Engineer: How does an antibody grip a site where exposed hydrophobic side chains lie among charges and backbone groups that water already satisfies? The target is the acetolactate synthase small subunit, and the binder is an Fv, numbered sequentially along each chain.

Target sequence: MGRMSHTFSLVIHNEPSVLLRISGIFARRGYYISSLHLNEKDTSGVSEMKLTAVCTENEATLLVSQLKKLIDVLQVNKL

Starting Fv: VH: QVQLVQSGAEVKKPGASVKVSCKAFGYTFTDYLMHWVRQAPGQGLEWVGWIFPKLGIPNYAQKFQGRVTMTRDTSISTAYMELSRLRSDDTAVYYCARHERKLYYMDIWGQGTMVTVSS VL: DIQMTQSPSSVSASVGDRVTIACRASESINEKLNWYQQRPGKAPQLLIYASSNLFSGVPSRFSGSGSGTDFTLTINSLQPEDFATYYCQQYYSYPYTFGGGTKLEIK

Predicted complex (target, then binder):
Amino acid sequence: MGRMSHTFSLVIHNEPSVLLRISGIFARRGYYISSLHLNEKDTSGVSEMKLTAVCTENEATLLVSQLKKLIDVLQVNKL
Amino acid sequence: QVQLVQSGAEVKKPGASVKVSCKAFGYTFTDYLMHWVRQAPGQGLEWVGWIFPKLGIPNYAQKFQGRVTMTRDTSISTAYMELSRLRSDDTAVYYCARHERKLYYMDIWGQGTMVTVSS
Amino acid sequence: DIQMTQSPSSVSASVGDRVTIACRASESINEKLNWYQQRPGKAPQLLIYASSNLFSGVPSRFSGSGSGTDFTLTINSLQPEDFATYYCQQYYSYPYTFGGGTKLEIK
């Protein structure tokens, strides 16, 4: 029920603006990002990102829906 | 030469399903998103969704969620769009289109597949 | 969803005329807007990307401008082959959305 750490797994096209747009979704709502890991998967420009933020379960669900709207975000899963 | 070749016209009854194919030529099929866009007769363009062929990951417009399935067969460079529980307002030309990732436009379009749903 | 409103829905013009087509987004999309041309019975073809950049092979009589919510496509000196329907399309966020189209008819 309360605030806790939630980890999101994203598959992205790592284009110049995608990190700015991802981080902006969190910043606009004042969520604290406690960690962010970005690993290049292959030479096609596809990367995997894991991002951890402190929020409620309802807030985490909303964040998934917002992240899915981003053009260069191919997949989002809440872990 | 880069091109997309789609399957032929289909006539279906309400409640049926249709599966349209789109075969890619002249480029690395798995490197580009493949969009599906439809156009009802005399109407505008409507985005249905895309598939990323490398990973098989689709993205559907919410309007079609639950009725559309996008798949691919990378061995024959072919994308598929299946639409189920057809109704008369699904009558449209269905286009596949290649996504140009860096510049975010649809640069290569298939010739279109007419799907007619009539009782 | 971002709605795209085109105006006018149709326009009649003569060869040599200057034609301007408007497209309005329901929220700011920055410059994330493409223009497509569709001739009767054909698939759409890209004309302009990112609001103002001419796609390869498109005649220089076509131009685009705008940012935020208001965009225009201009044809300077209309030619017979420009008789088509024109669509704007935003790629700022999913779902991709198109304007309703503007049909250009020759008088």
């Amino acid at each position: 029920m309360g605030r806790m750490s939630h980890t999101f797994s994203l598959v992205i096209h790592n284009e110049p603006s995608v990190l700015l747009r991802i981080s902006g979704i969190f910043a606009r709502r004042g969520y604290y990002i406690s960690s962010l890991h970005l690993n290049e998967k292959d030479t096609s420009g596809v990367s995997e990102m894991k991002l951890t933020a402190v929020c409620t379960e309802n807030e985490a669900t909303l964040l998934v829906s917002q992240l899915k709207k981003l053009i260069d975000v191919l997949q989002v899963n809440k872990l | 030469q880069v091109q997309l070749v789609q399957s032929g016209a289909e006539v279906k009854k309400p409640g049926a399903s249709v599966k349209v194919s789109c075969k890619a030529f002249g480029y690395t099929f798995t490197d580009y998103l493949m969009h599906w866009v439809r156009q009802a007769p005399g109407q505008g363009l409507e985005w249905v969704g895309w598939i990323f062929p490398k990973l098989g990951i689709p993205n559907y417009a919410q309007k079609f969620q639950g009725r559309v399935t996008m798949t691919r067969d990378t061995s024959i460079s072919t994308a598929y769009m299946e639409l189920s529980r057809l109704r008369s307002d699904d009558t449209a030309v269905y286009y596949c289109a290649r996504h140009e990732r860096k510049l975010y436009y649809m640069d290569i379009w298939g010739q279109g597949t007419m799907v007619t749903v009539s009782s | 969803d971002i709605q795209m409103t085109q105006s006018p829905s149709s326009v009649s013009a003569s060869v040599g005329d200057r034609v301007t087509i408007a497209c309005r987004a329901s929220e700011s999309i920055n410059e994330k807007l493409n223009w497509y041309q569709q001739r009767p019975g054909k698939a759409p073809q890209l004309l302009i990307y990112a609001s103002s950049n001419l796609f390869s092979g498109v005649p220089s009589r076509f131009s685009g401008s705008g940012s935020g919510t208001d965009f225009t496509l201009t044809i300077n000196s209309l030619q017979p082959e420009d008789f088509a329907t024109y669509y704007c399309q935003q790629y700022y966020s999913y779902p991709y959305t198109f304007g309703g189209g503007t049909k250009l008819e020759i008088k």

Analyst: Every structure and outcome here is computed, and none comes from a binding measurement. Binder residues carry VH or VL; residues without a chain label are the target's. Each step is compared with the parent, the best design so far.

Engineer: Choose one label for VH Y104->K: beneficial, detrimental or neutral.

Analyst: Neutral, as predicted, so the parent stays. This CDR-H3 tyrosine lies against target I71 and D72 and hydrogen-bonds to D72. Lysine keeps the I71 contact and forms a salt bridge with D72, apparently an even trade.

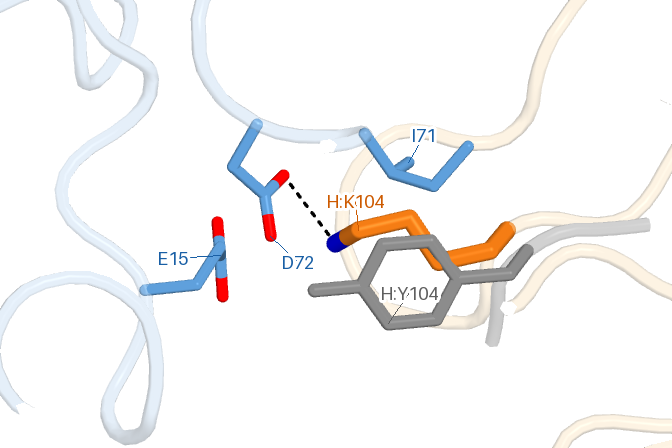
VH Y104->K, with the old side chain gray, the new one orange, and target E15, I71 and D72 blue. Only one of the repeated predictions is pictured each time, with dashes for its possible hydrogen bonds; a bond that most other predictions lack is treated as absent in the text.

Engineer: True or false: VH R101->I would boost affinity.

Analyst: True, predicted affinity rises, and the mutation is kept. Isoleucine still rests on H13 but gives up arginine's salt bridge to E15 and hydrogen bond to the S44 backbone. VH Y104 gains a hydrogen bond to H13, while VH L33, VH F52 and VH K54 lose contacts with H13, L74 and S44, respectively. A compact hydrophobic group may cost less to hold here than a flexible, charged one.

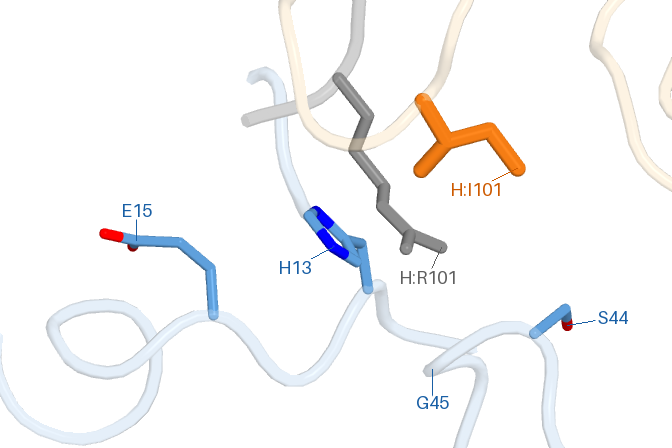
VH R101->I with target H13, E15 and S44.

Engineer: By your best estimate, does VH F52->Q strengthen, weaken or preserve binding?

Analyst: Weakens it greatly, by this estimate. The CDR-H2 phenylalanine covers V46, and with glutamine no reliable binding arrangement emerges. This parent may depend on the ring, though that contact alone hardly explains so large a drop.

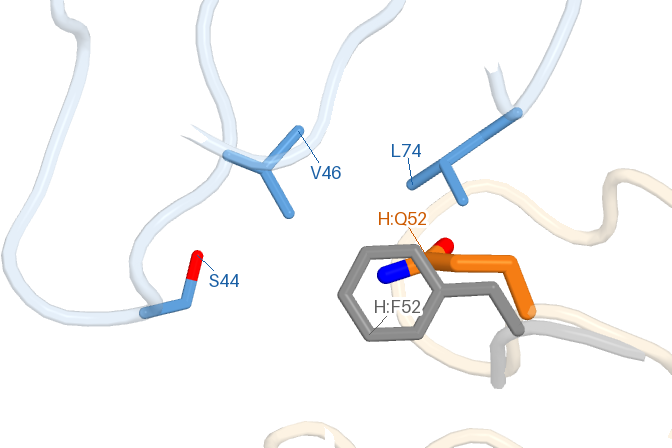
VH F52->Q with target S44, V46 and L74.

Engineer: Which label fits VH I101->Y together with VH Y104->K?

Analyst: Detrimental, in the prediction. The new tyrosine still meets H13, and VH F52 regains L74. Lysine keeps I71 and pairs with D72, but loses the packing and hydrogen bond that VH Y104 gives H13. That loss may matter, though neither mutation is isolated on this parent.

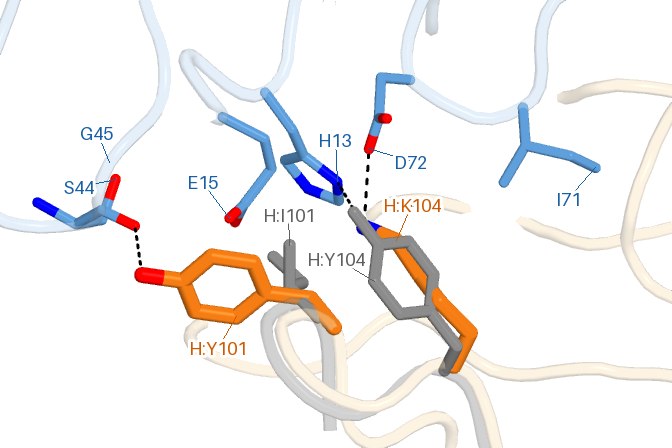
VH I101->Y and VH Y104->K with target H13, E15, I71 and D72.

Engineer: True or false: VL Y91->R would raise affinity.

Analyst: False; predicted affinity falls. Either residue at this CDR-L3 position only grazes I71, so the target contacts leave the decline unexplained.

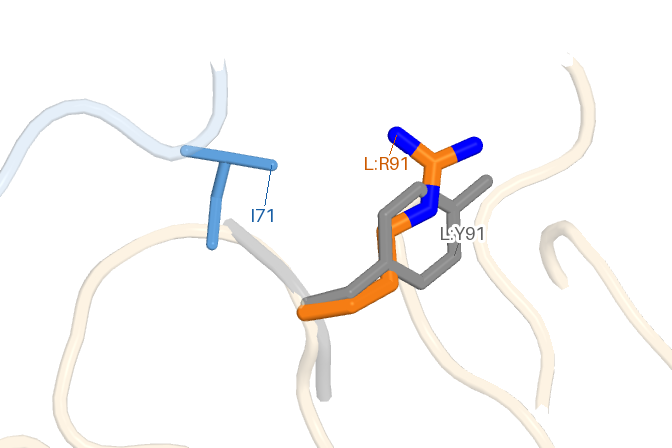
VL Y91->R with target I71.

Engineer: What is your estimate for VH I101->L with VL Y94->D?

Analyst: Much weaker predicted binding, with no dependable pose. In the parent, VH I101 touches H13, while VL Y94 lies along K69, L70 and I71 and hydrogen-bonds to the backbone of K69 and I71. Aspartate removes that aromatic surface and may put negative charge near backbone carbonyls, but leucine's different branching could also contribute.

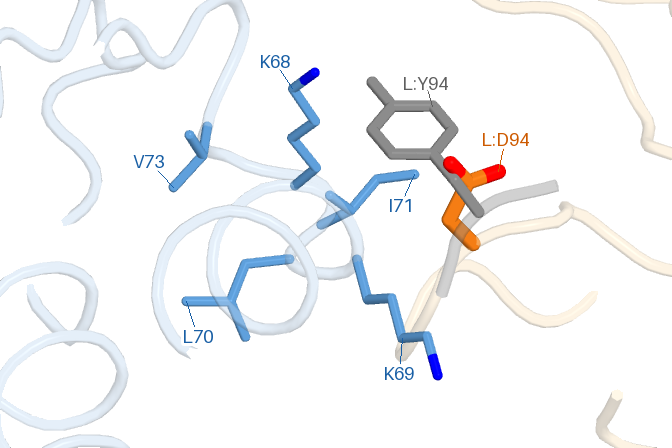
VL Y94->D with target K68, K69, L70, I71 and V73.

Engineer: Is VH K54->E with VL Y92->I beneficial, detrimental or neutral?

Analyst: Strongly detrimental, as computed, and the complex becomes too uncertain to read. The parent's VH K54 forms a salt bridge with D42, whereas VL Y92 only brushes R21 and I71. Repulsion between glutamate and D42 is a plausible cause, although the pair prevents a firm assignment.

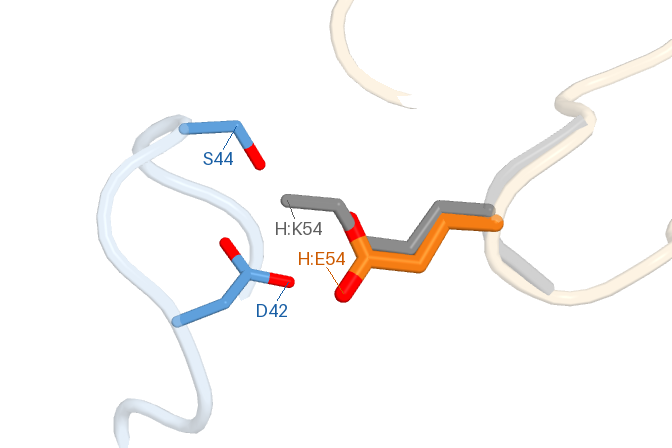
VH K54->E with target D42 and S44.

Engineer: True or false: VH L55->F would improve affinity.

Analyst: False; predicted affinity stays about level. Leucine scarcely reaches V11 and V46, while phenylalanine settles against K41, D42 and V46, and VH F52 picks up L74. The added contact brings no clear benefit, so the parent keeps leucine.

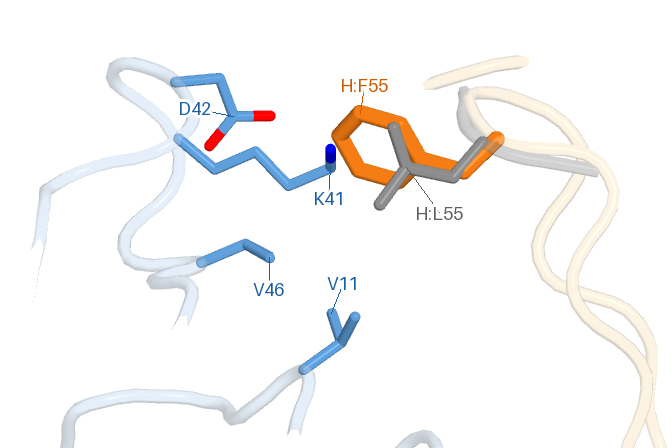
VH L55->F with target V11, K41, D42 and V46.

Engineer: Would VL Y92->R with VL Y94->N strengthen, weaken or preserve binding?

Analyst: Weaken it, by this estimate. Asparagine retains the K69 contacts and adds a hydrogen bond to the K68 backbone, but loses tyrosine's hold on L70 and I71. Arginine merely skims I71, and VL K32 now sits near the similarly charged R21. Lost packing and repulsion could both play a part.

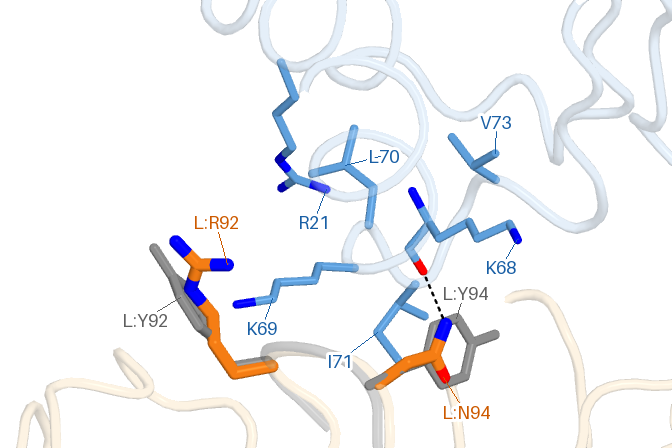
VL Y92->R and VL Y94->N with target R21, K68, K69, L70 and I71.

Engineer: Choose a label for VH H99->Y with VL Y94->K.

Analyst: Beneficial, by a large predicted margin, and both mutations join the parent. Lysine hydrogen-bonds to the backbone of K68, L70 and V73, keeps the main-chain bond with K69, and lies against K69 and I71. A target helix ends here, and its exposed carbonyl oxygens probably suit an ammonium group.

VH Y99 lightly touches I71, where histidine has no steady contact. VH F52 also regains L74, and VH N59 gains a hydrogen bond to that residue's backbone. Lysine offers the more visible explanation, but neither mutation appears alone, so the credit belongs to the pair.

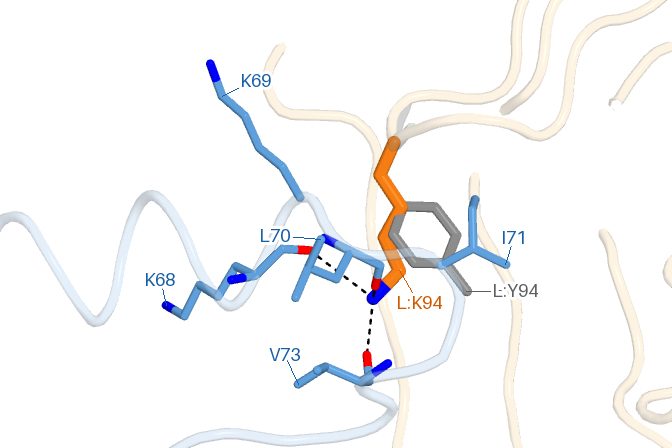
VL Y94->K with target K68, K69, L70, I71 and V73.

Engineer: True or false: VL S93->E would boost affinity.

Analyst: False; modelled affinity hardly moves, and serine stays. Both residues make only glancing contact with K69 and I71, and glutamate forms no salt bridge with that nearby lysine.

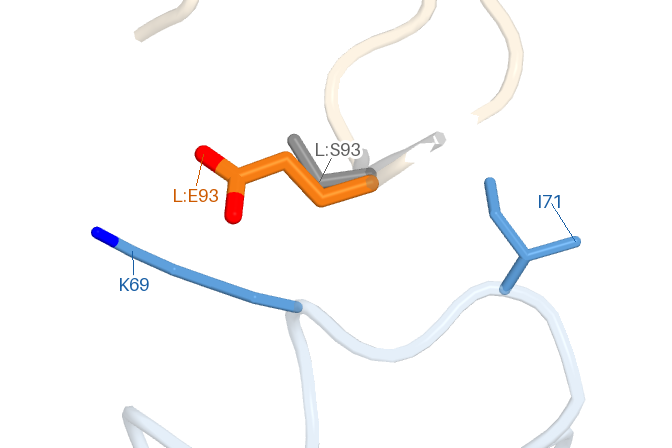
VL S93->E with target K69 and I71.

Engineer: What is your estimate for VH F52->Q on the current parent?

Analyst: It preserves predicted binding, though it is not adopted. Glutamine keeps L74 and loses V46. Around it, VH L55 takes up V46, VH I57 shifts from V11 to L74, and VH L33 reaches H13, while the VH K54 salt bridge and the VH Y104 bond to H13 disappear. The same mutation is very costly on the earlier parent, so VH Y99 and VL K94 may supply enough anchoring to let CDR-H2 adjust.

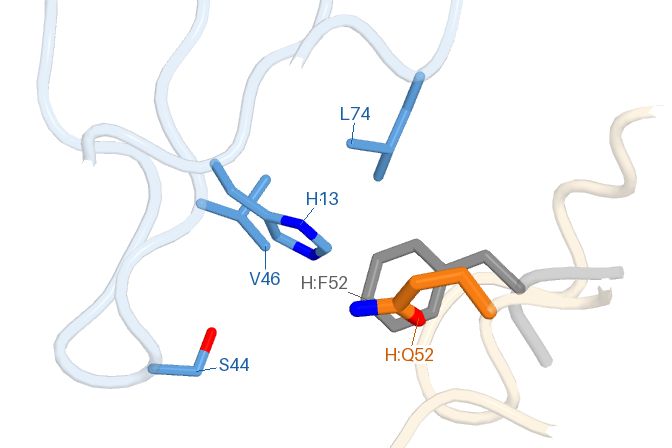
VH F52->Q with target H13, S44, V46 and L74.

Engineer: Beneficial, detrimental or neutral: VL Y92->L with VL Y96->F?

Analyst: Detrimental, in the model. Leucine loses the backbone hydrogen bond that VL Y92 makes to R21 in this parent and only grazes I71. Phenylalanine keeps its ring on I71 but lacks the hydroxyl. VH I101 gains L74, while VH Y104 loses packing against H13. Either mutation could be responsible.

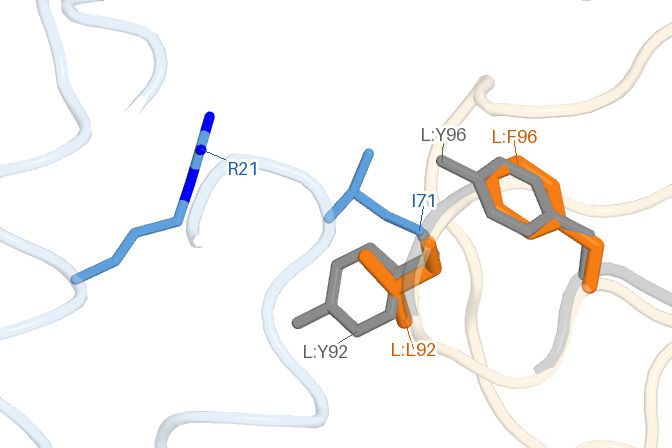
VL Y92->L and VL Y96->F with target R21 and I71.

Engineer: True or false: combining VH F52->Q and VL S93->E would raise affinity.

Analyst: False; expected affinity stays about level, and the parent stands. Glutamate now leans on K69, still without a salt bridge. Glutamine again keeps L74 and loses V46, with the same surrounding gains and losses as when it appears alone.

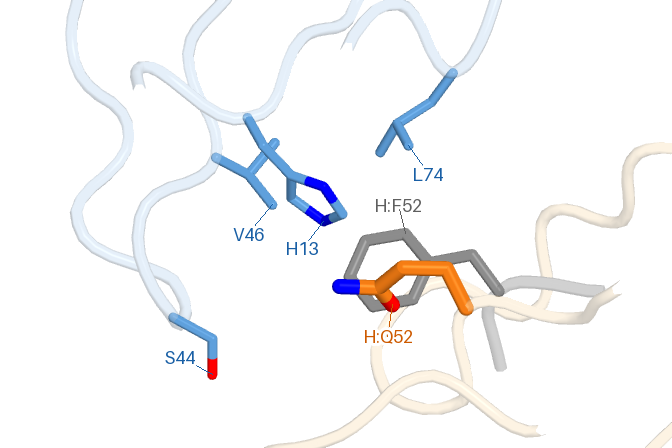
VH F52->Q with target H13, S44, V46 and L74.

Engineer: Does VH F52->Q with VH Y104->K strengthen, weaken or preserve binding?

Analyst: Preserves it, by this estimate, leaving the parent unchanged. Glutamine holds L74 without V46. Lysine gives up H13 but retains I71 and forms a salt bridge with D72. VH L33 meets H13, VH K54 touches S44, and VH I57 trades V11 and Q75 for L74. These shifts seem to balance.

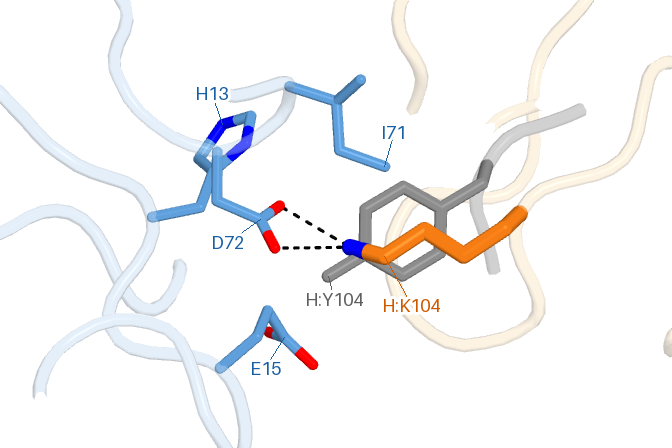
VH Y104->K with target H13, E15, I71 and D72.

Engineer: Which design is best overall?

Analyst: The one carrying VH H99->Y, VH R101->I and VL Y94->K. Its predicted binding is far better than the starting Fv's, and its interface is modelled with confidence.

Final Fv: VH: QVQLVQSGAEVKKPGASVKVSCKAFGYTFTDYLMHWVRQAPGQGLEWVGWIFPKLGIPNYAQKFQGRVTMTRDTSISTAYMELSRLRSDDTAVYYCARYEIKLYYMDIWGQGTMVTVSS VL: DIQMTQSPSSVSASVGDRVTIACRASESINEKLNWYQQRPGKAPQLLIYASSNLFSGVPSRFSGSGSGTDFTLTINSLQPEDFATYYCQQYYSKPYTFGGGTKLEIK

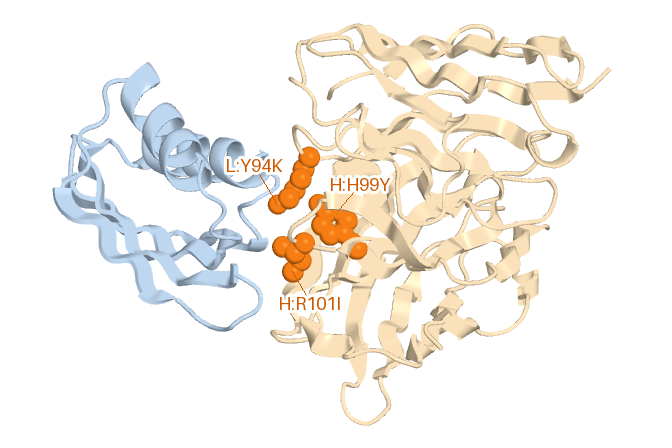
The final complex, with the target pale blue, the binder pale orange, and side chains that differ from the start as orange spheres.

Engineer: What does this target want from a binder?

Analyst: The predictions favor lysine at VL 94, bonding to the target backbone between K68 and V73, together with tyrosine at VH 99. Against H13, they prefer isoleucine to arginine at VH 101. VH 104 should cover I71 and offer D72 a polar partner, as tyrosine does and lysine can in some backgrounds. They also favor keeping VL Y92 by R21 and VL Y96 on I71.

In CDR-H2, VH W50, VH F52 and VH I57 supply hydrophobic cover for V11, V46, L74 and Q75, flanked by VH K54 pairing with D42 and VH N59 bonding to the L74 backbone. Glutamine at VH 52 is tolerated only with VH Y99 and VL K94 present.

The predictions argue against arginine at VL 91. Less certainly, because the evidence comes from paired mutations, they disfavor an acid at VH 54, aspartate or asparagine at VL 94, tyrosine or leucine at VH 101, and replacing VL Y92. Extra bulk at VH 55 or negative charge at VL 93 brings no predicted gain.